The target is a WYL domain-containing protein from Methanomicrobiaceae.

Target sequence: MHSKICDAIKTKNQIKIIYDGQTRIINPHLIGIHHKSGKKTLRAYQVGGHSNSGKIPDWRMYSIDKISSVSHLDNSFEINQGYNPNDSHMSSIICRV

Starting nanobody, numbered sequentially along the chain: QVQLVESGGGVVQAGGSLRLSCAASGSSFRILKMAWYRQAPGNVRRLVAAIWASDGETNYEDSVRGRFTISRDNAENTVSLQMNSLKPEDTAIYYCNVKYLLDGSFPGLESWGQGTQVTVSS

Computed backbone of the complex, before any changes:
């Protein structure tokens, strides 16, 4: 699961994920180990799909455990404004843009 | 840096077929994604087809879906584009594009081929 997402991070391609049963279209930027939960966590800029808050586009964290599918999309992205490559919520970095 | 060698372009009649090939070479690299782009005179370069190395997932431009097939030979680090039922509007310079890792390094890198001309006559 996370290796497919990491490939999209490194190529800077958008992906579609199913997260808690809902479709999200995202620009994946970073995978790390969350400093509180110890779980693999994805930092991404959501540009489409479902959002409980309704605020799109916006930065999100996704627990990799809750991602049920990943599809690569044709669209490339540029690094979104507000990205922190030394994400303070992560105790370690697995991959990033 | 990964070097790309393209081949297979040429002149063909409408309804004909061509097969493009692109071989990637270099030291200590791993392919992430291979793609073909094309550029017609006066237009921007546009994606034609892409294939992901990890799972073979493919993407196609709508106008070529069902006529073109992208494929990859992992052993040879070669990507091919089989182009069937060619039309005059397929006339363009076709470019191979590769995204890869060098020595397992981050970040990902990109190389482009020099382009190969495809001309479809009516």
């Amino acid at each position: 699961m996370h290796s497919k997402i990491c490939d999209a991070i490194k190529t800077k391609n958008q992906i579609k994920i199913i997260y808690d049963g809902q479709t999200r279209i995202i620009n994946p930027h970073l995978i790390g180990i969350h400093h509180k939960s110890g779980k693999k966590t994805l930092r991404a800029y959501q540009v489409g799909g479902h959002s409980n808050s309704g605020k799109i586009p916006d930065w999100r964290m996704y627990s990799i455990d809750k991602i049920s599918s990943v599809s690569h999309l044709d669209n490339s992205f540029e690094i979104n404004q507000g990205y922190n490559p030394n994400d303070s919520h992560m105790s370690s970095i697995i991959c990033r843009v | 840096q990964v070097q790309l060698v393209e081949s297979g372009g040429g002149v063909v009649q409408a309804g004909g077929s061509l097969r493009l090939s692109c071989a990637a070479s270099g030291s200590s690299f791993r392919i992430l994604k291979m793609a073909w782009y094309r550029q017609a005179p006066g237009n921007v370069r546009r994606l034609v087809a892409a294939i992901w190395a990890s799972d073979g997932e493919t993407n196609y431009e709508d106008s070529v879906r069902g006529r073109f097939t992208i494929s990859r030979d992992n052993a040879e680090n070669t990507v091919s584009l089989q182009m069937n039922s060619l039309k005059p509007e397929d006339t363009a310079i076709y470019y191979c594009n590769v995204k890869y890792l060098l020595d397992g390094s981050f970040p990902g890198l990109e190389s482009w081929g020099q382009g190969t001309q495809v001309t479809v006559s009516s």

All structures and binding changes described here are a computational model's predictions, and none was observed experimentally.

The first step, W52F in the binder's CDR2, was predicted to impair binding. The mutation replaced tryptophan with a smaller aromatic ring lacking a hydrogen-bond donor. Neither version could be placed reliably on the target, so no contact could account for the difference. The starting sequence remained the running best.

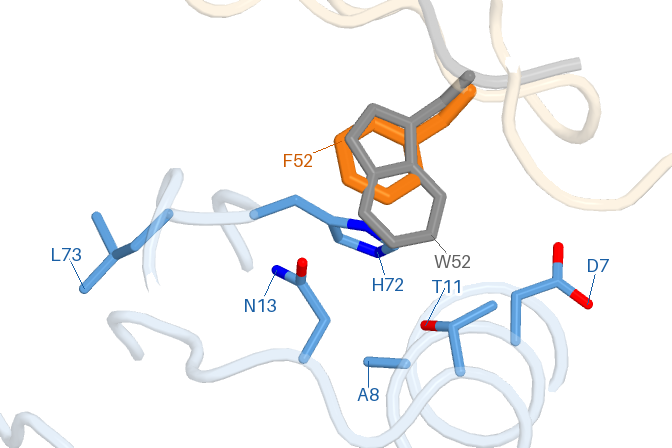
W52F near target residues D7, A8, T11, N13, H72 and L73, with the old side chain in gray, the new one in orange and the target's residues in blue. Dashes in these pictures mark polar contacts in a single prediction; the discussion ignores those that don't recur across predictions.

L101D, in CDR3, was predicted to improve binding. With leucine the binder had no dependable docking position, whereas the aspartate formed a salt bridge with K10 on a target helix. A carboxylate complements the positive charge of lysine, and this pairing probably helped to fix the binder's orientation. The variant became the running best.

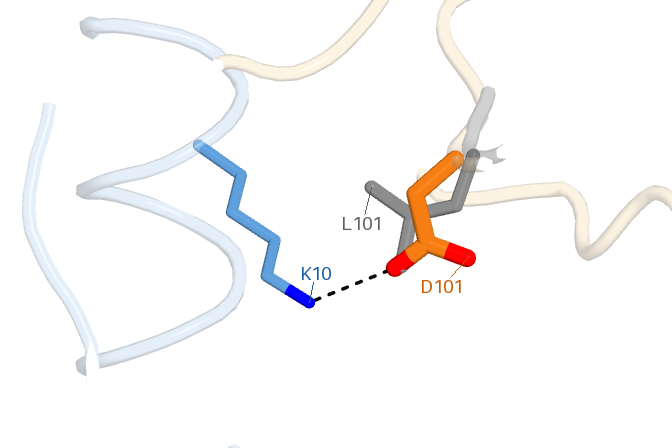
L101D and target residue K10.

In CDR1, L32E came out far behind in the prediction and was discarded. The leucine had rested against the target's K10 and T11, and with glutamate the model no longer settled on a binding arrangement. A nearby lysine was therefore no guarantee that an acid would help. The leucine probably covered the hydrocarbon portions of these helix residues, where burying a charge would be costly.

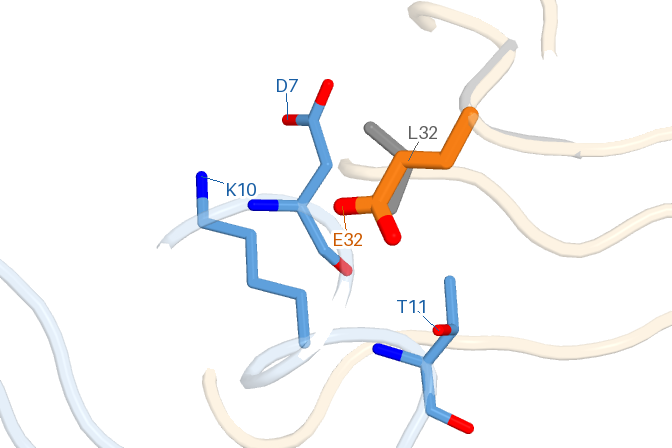
L32E overlaid on the earlier design's pose, with target residues D7, K10 and T11.

With F106Y in CDR3, the binder was predicted to bind more weakly. Tyrosine added a hydroxyl to the ring but lay against the same target residues as phenylalanine, K10 on the helix and C95 on a strand. The contacts did not explain the loss, and phenylalanine stayed.

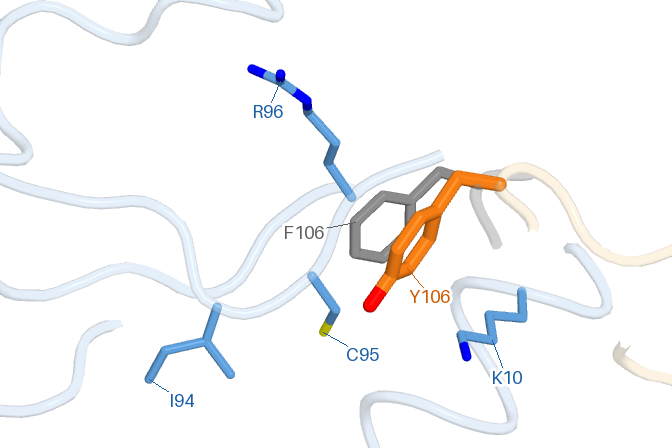
F106Y among target residues K10, I94, C95 and R96.

The next step, L32F, was predicted to be severely damaging. In place of leucine's packing on the target's K10 and T11, there was again no well-defined complex. Phenylalanine is hydrophobic too, so its failure alongside that of glutamate suggested that this site selected for shape as well as nonpolar character. A broad, rigid ring may not fit where a branched aliphatic chain does. L32 was kept.

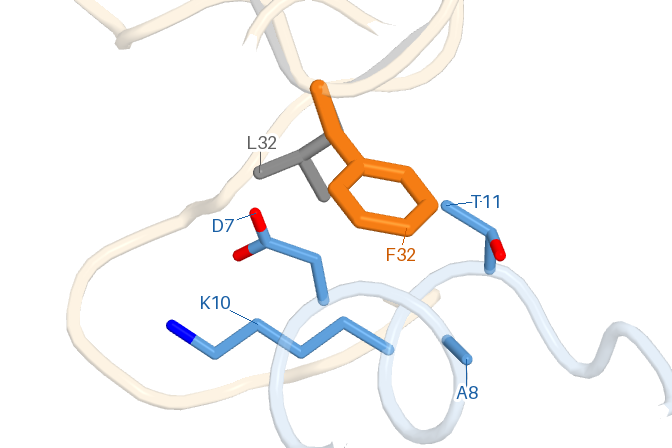
L32F overlaid on the earlier design's pose, with target residues D7, A8, K10 and T11.

S105V, in CDR3, was predicted to diminish binding and was not kept. The serine had only grazed the target's K10, yet the valine variant could not be docked with confidence. So light a contact offered little explanation. Valine branches close to the backbone and may have disfavored a loop shape that serine allowed.

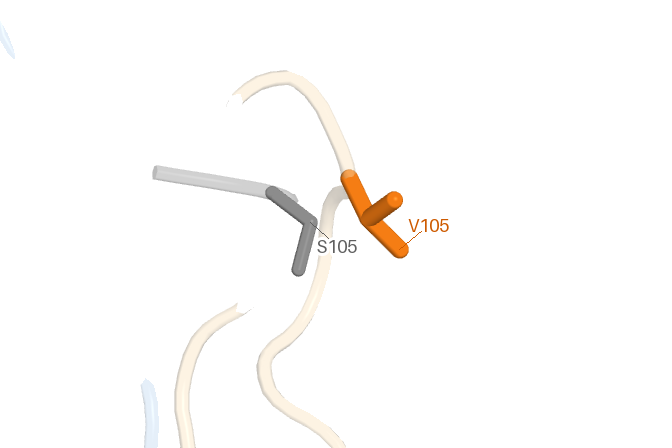
S105V, with no target residue close enough to be shown.

The CDR2 mutation S54R was predicted to boost binding greatly. Serine had made only glancing contact with the target's D7 and H72. Arginine lay along S3 and K4 of the target helix and formed a salt bridge with D7, while the binder's W52 gained packing against that same aspartate. The gain plausibly came from combining a long chain, able to cover the helix surface, with a positive tip that reached an acidic partner. This variant, carrying D101 and R54, became the running best.

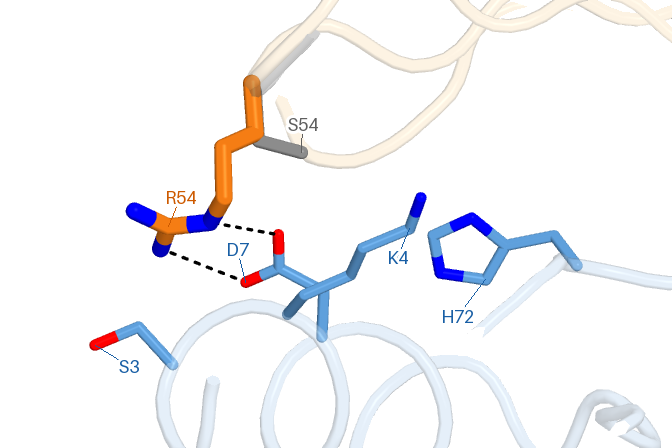
S54R with target residues S3, K4, D7 and H72.

Combining L32A, E57R and F106M, one in each CDR, was predicted to impair binding severely. In the running best, L32 packed on the target's K10 and T11, and F106 now lay on C95 and R96. The binder's E57 formed a salt bridge with the target's K4, rested on S71 and H72, and hydrogen-bonded to the side chain and backbone of H72. The triple variant had no reliable placement. A shortened side chain at position 32 and a positive charge facing the target's K4 were both plausible causes, but no single mutation could be blamed. All three were dropped.

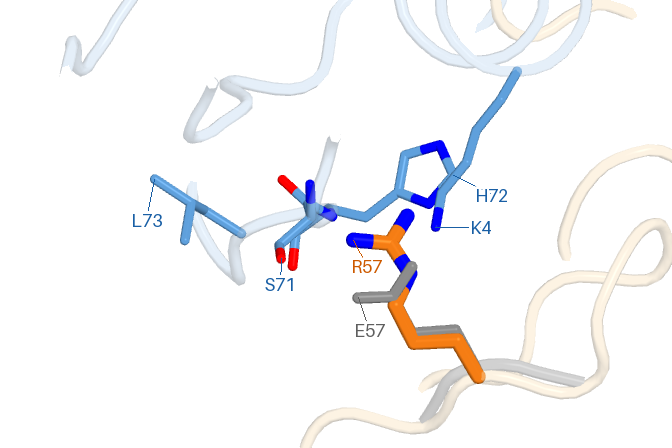
E57R overlaid on the earlier design's pose, with target residues K4, S71, H72 and L73.

D101E was predicted to leave binding essentially unchanged. Glutamate, longer by one methylene group, preserved the salt bridge with the target's K10. The negative charge seemed to matter more than its exact reach, as would suit a flexible lysine partner. The running best retained aspartate.

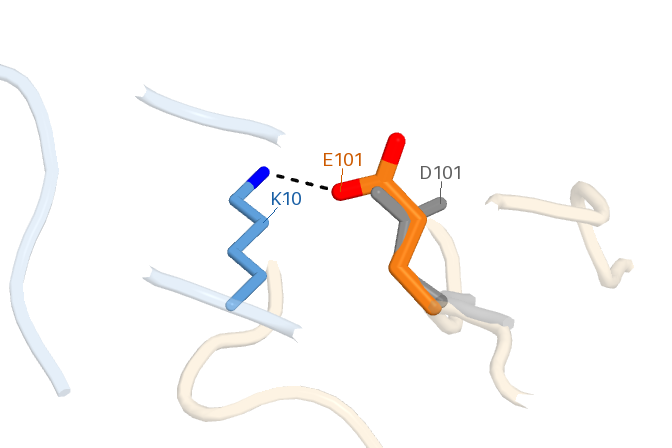
D101E and target residue K10.

F106L was predicted to be tolerated, with no clear gain. The phenylalanine's packing on the target's C95 and R96 gave way to a faint contact between leucine and K10. That this cost so little suggested that the aromatic ring contributed only modestly. The mutation was not adopted.

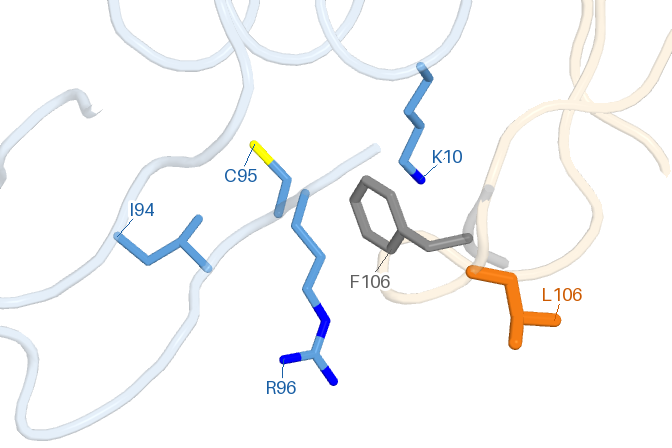
F106L among target residues K10, I94, C95 and R96.

K99R, also in CDR3, came out level in the prediction. Both lysine and arginine packed against the target's T11 and hydrogen-bonded to its backbone. Each offers a long chain ending in a positively charged donor, and the larger arginine head found no additional partner. Lysine stayed in the running best.

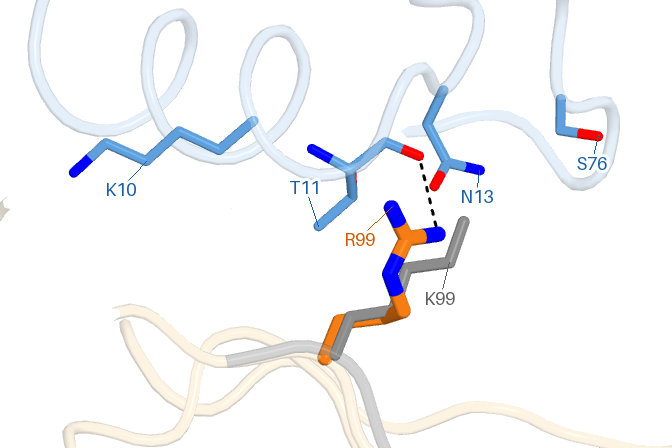
K99R near target residues K10, T11, N13 and S76.

Three CDR3 mutations made together, K99H, F106V and P107L, were predicted to be advantageous. Histidine kept the packing on the target's T11 but lost lysine's hydrogen bond, and the binder's K33 also came to rest on T11. Where phenylalanine had lain on the target's C95 and R96, valine packed on I94 and C95 and made a backbone-to-backbone hydrogen bond with R96. Proline had merely brushed the target's V97, whereas leucine packed on R96.

Valine favors an extended backbone, and removing proline relaxes a constraint on the loop, so the changes may have let CDR3 lie more closely along the target strand. Their separate contributions were not resolved. All three joined the running best.

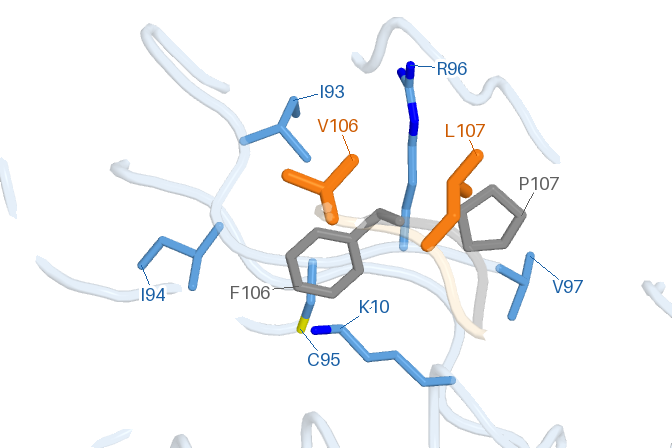
F106V and P107L with target residues K10, I93, I94, C95, R96 and V97, the old binder being overlaid on the new pose.

In CDR2, E57N made no appreciable difference to predicted binding. Glutamate had formed a salt bridge with the target's K4 and had both packed on and hydrogen-bonded to H72, while the shorter, neutral asparagine held no lasting contact. The binder's N59 also lost its hydrogen bond to the backbone of the target's H72 and gained packing on D74. The contacts did not explain why these losses cost so little, a reminder that a well-connected residue can be replaceable. E57 was retained.

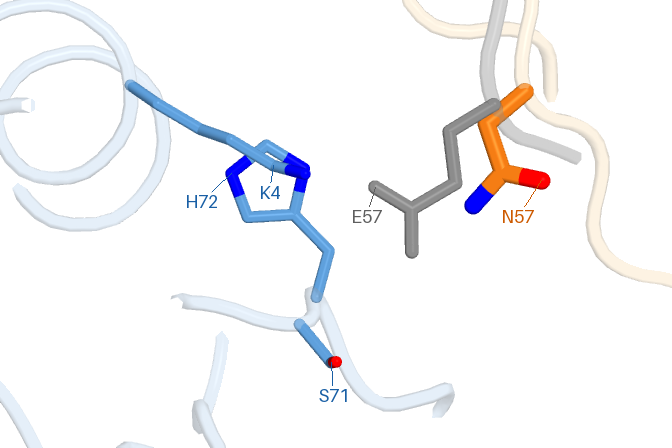
E57N with target residues K4, S71 and H72.

A variant carrying R54Y and E57K in CDR2 and G108R in CDR3 was predicted to bind much more weakly, and its position on the target became uncertain. Tyrosine removed the arginine that had packed on the target's S3 and K4 and paired with D7. Lysine reversed the charge of the glutamate that had engaged the target's K4 and H72. Arginine replaced a glycine in slight contact with the target's K10. A lost salt bridge and new repulsion from the target's lysines could each have contributed, but the step did not separate them. None was carried forward.

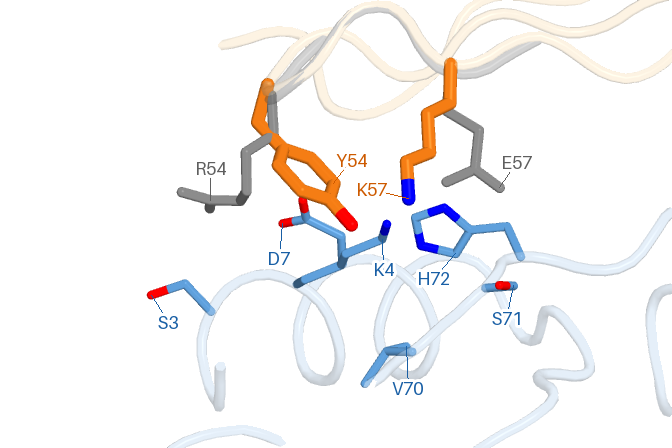
R54Y and E57K overlaid on the earlier design's pose, with target residues S3, K4, D7, V70, S71 and H72.

L107K came out neither ahead nor behind in the prediction. Leucine had packed on the target's R96, whereas lysine lay against V97, and the binder's V106 lost its packing on C95. The position apparently had enough freedom to accommodate a positive charge despite the nearby arginine. Leucine was kept.

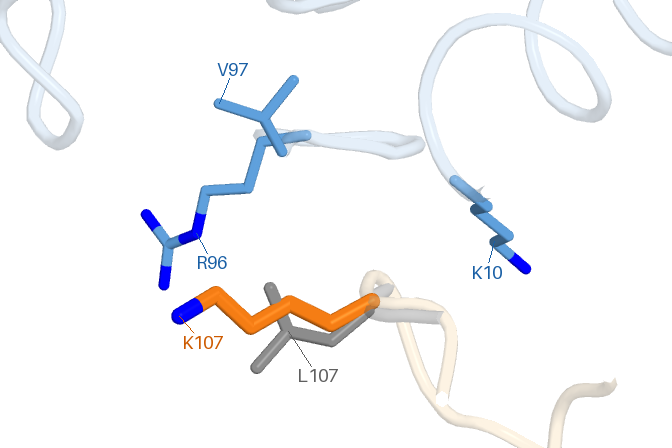
L107K near target residues K10, R96 and V97.

With L107F, predicted binding was about the same as that of the running best. Phenylalanine packed on the target's R96 just as leucine had. Aromatic rings can interact favorably with arginine, but no such advantage emerged here, and the mutation was set aside.

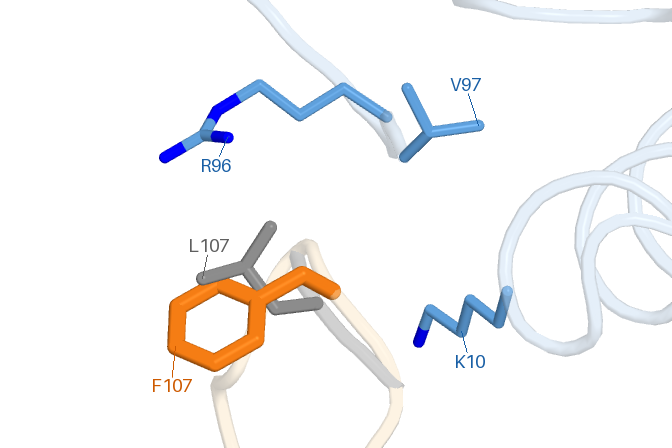
L107F near target residues K10, R96 and V97.

L107Y was predicted to be tolerated without improving binding. Leucine's packing on the target's R96 was replaced by marginal contacts with K10, R96 and V97, and the binder's V106 lost its packing on C95. Since aliphatic, basic and aromatic residues all fared alike, the side chain at position 107 probably contributed little specificity. The running best was unchanged.

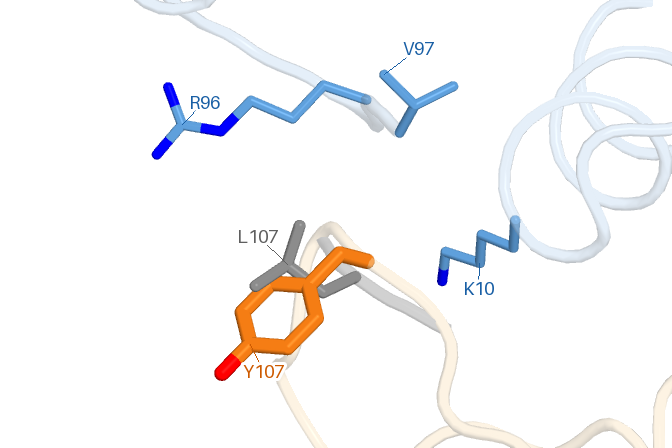
L107Y near target residues K10, R96 and V97.

The best design overall carried S54R, K99H, L101D, F106V and P107L. It came out far ahead of the starting nanobody in the prediction and, unlike it, had a confidently modelled interface.

Final sequence: QVQLVESGGGVVQAGGSLRLSCAASGSSFRILKMAWYRQAPGNVRRLVAAIWARDGETNYEDSVRGRFTISRDNAENTVSLQMNSLKPEDTAIYYCNVHYDLDGSVLGLESWGQGTQVTVSS

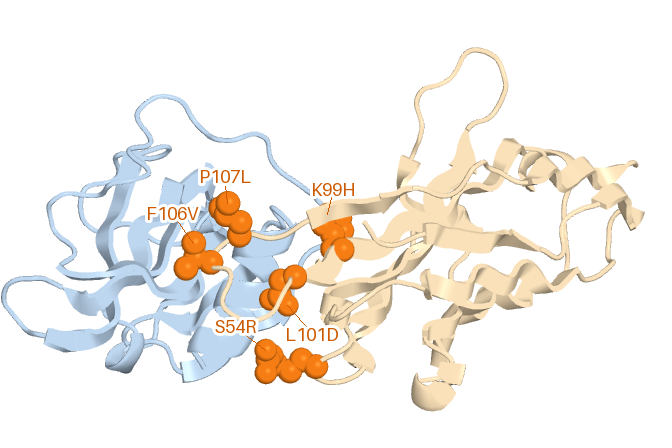
The whole final complex, with the target in pale blue, the binder in pale orange and the side chains that differ from the start as orange spheres.

The predictions favored a binder that matched the charges along the target helix from S3 to T11 while covering its nonpolar surfaces. The clearest gains came from arginine at binder position 54, paired with the target's D7, and an acid at position 101, either aspartate or glutamate, paired with the target's K10. Leucine was preferred at binder position 32, against the target's K10 and T11. Tryptophan, favored over phenylalanine at position 52, lay across the target's D7, T11, N13 and H72. Around this core, the binder's D55 and E57 paired with the target's K4, although the charge at 57 appeared dispensable.

Along the target strand from I94 to R96, the predictions favored V106 and L107, introduced together with H99, an arrangement that included a backbone hydrogen bond. Position 107 accepted varied side chains. The predictions argued against glutamate or phenylalanine at binder position 32, valine in place of S105, and tyrosine at 106. They also cautioned against a positive charge at 57, facing the target's K4, although that was tested only alongside other mutations.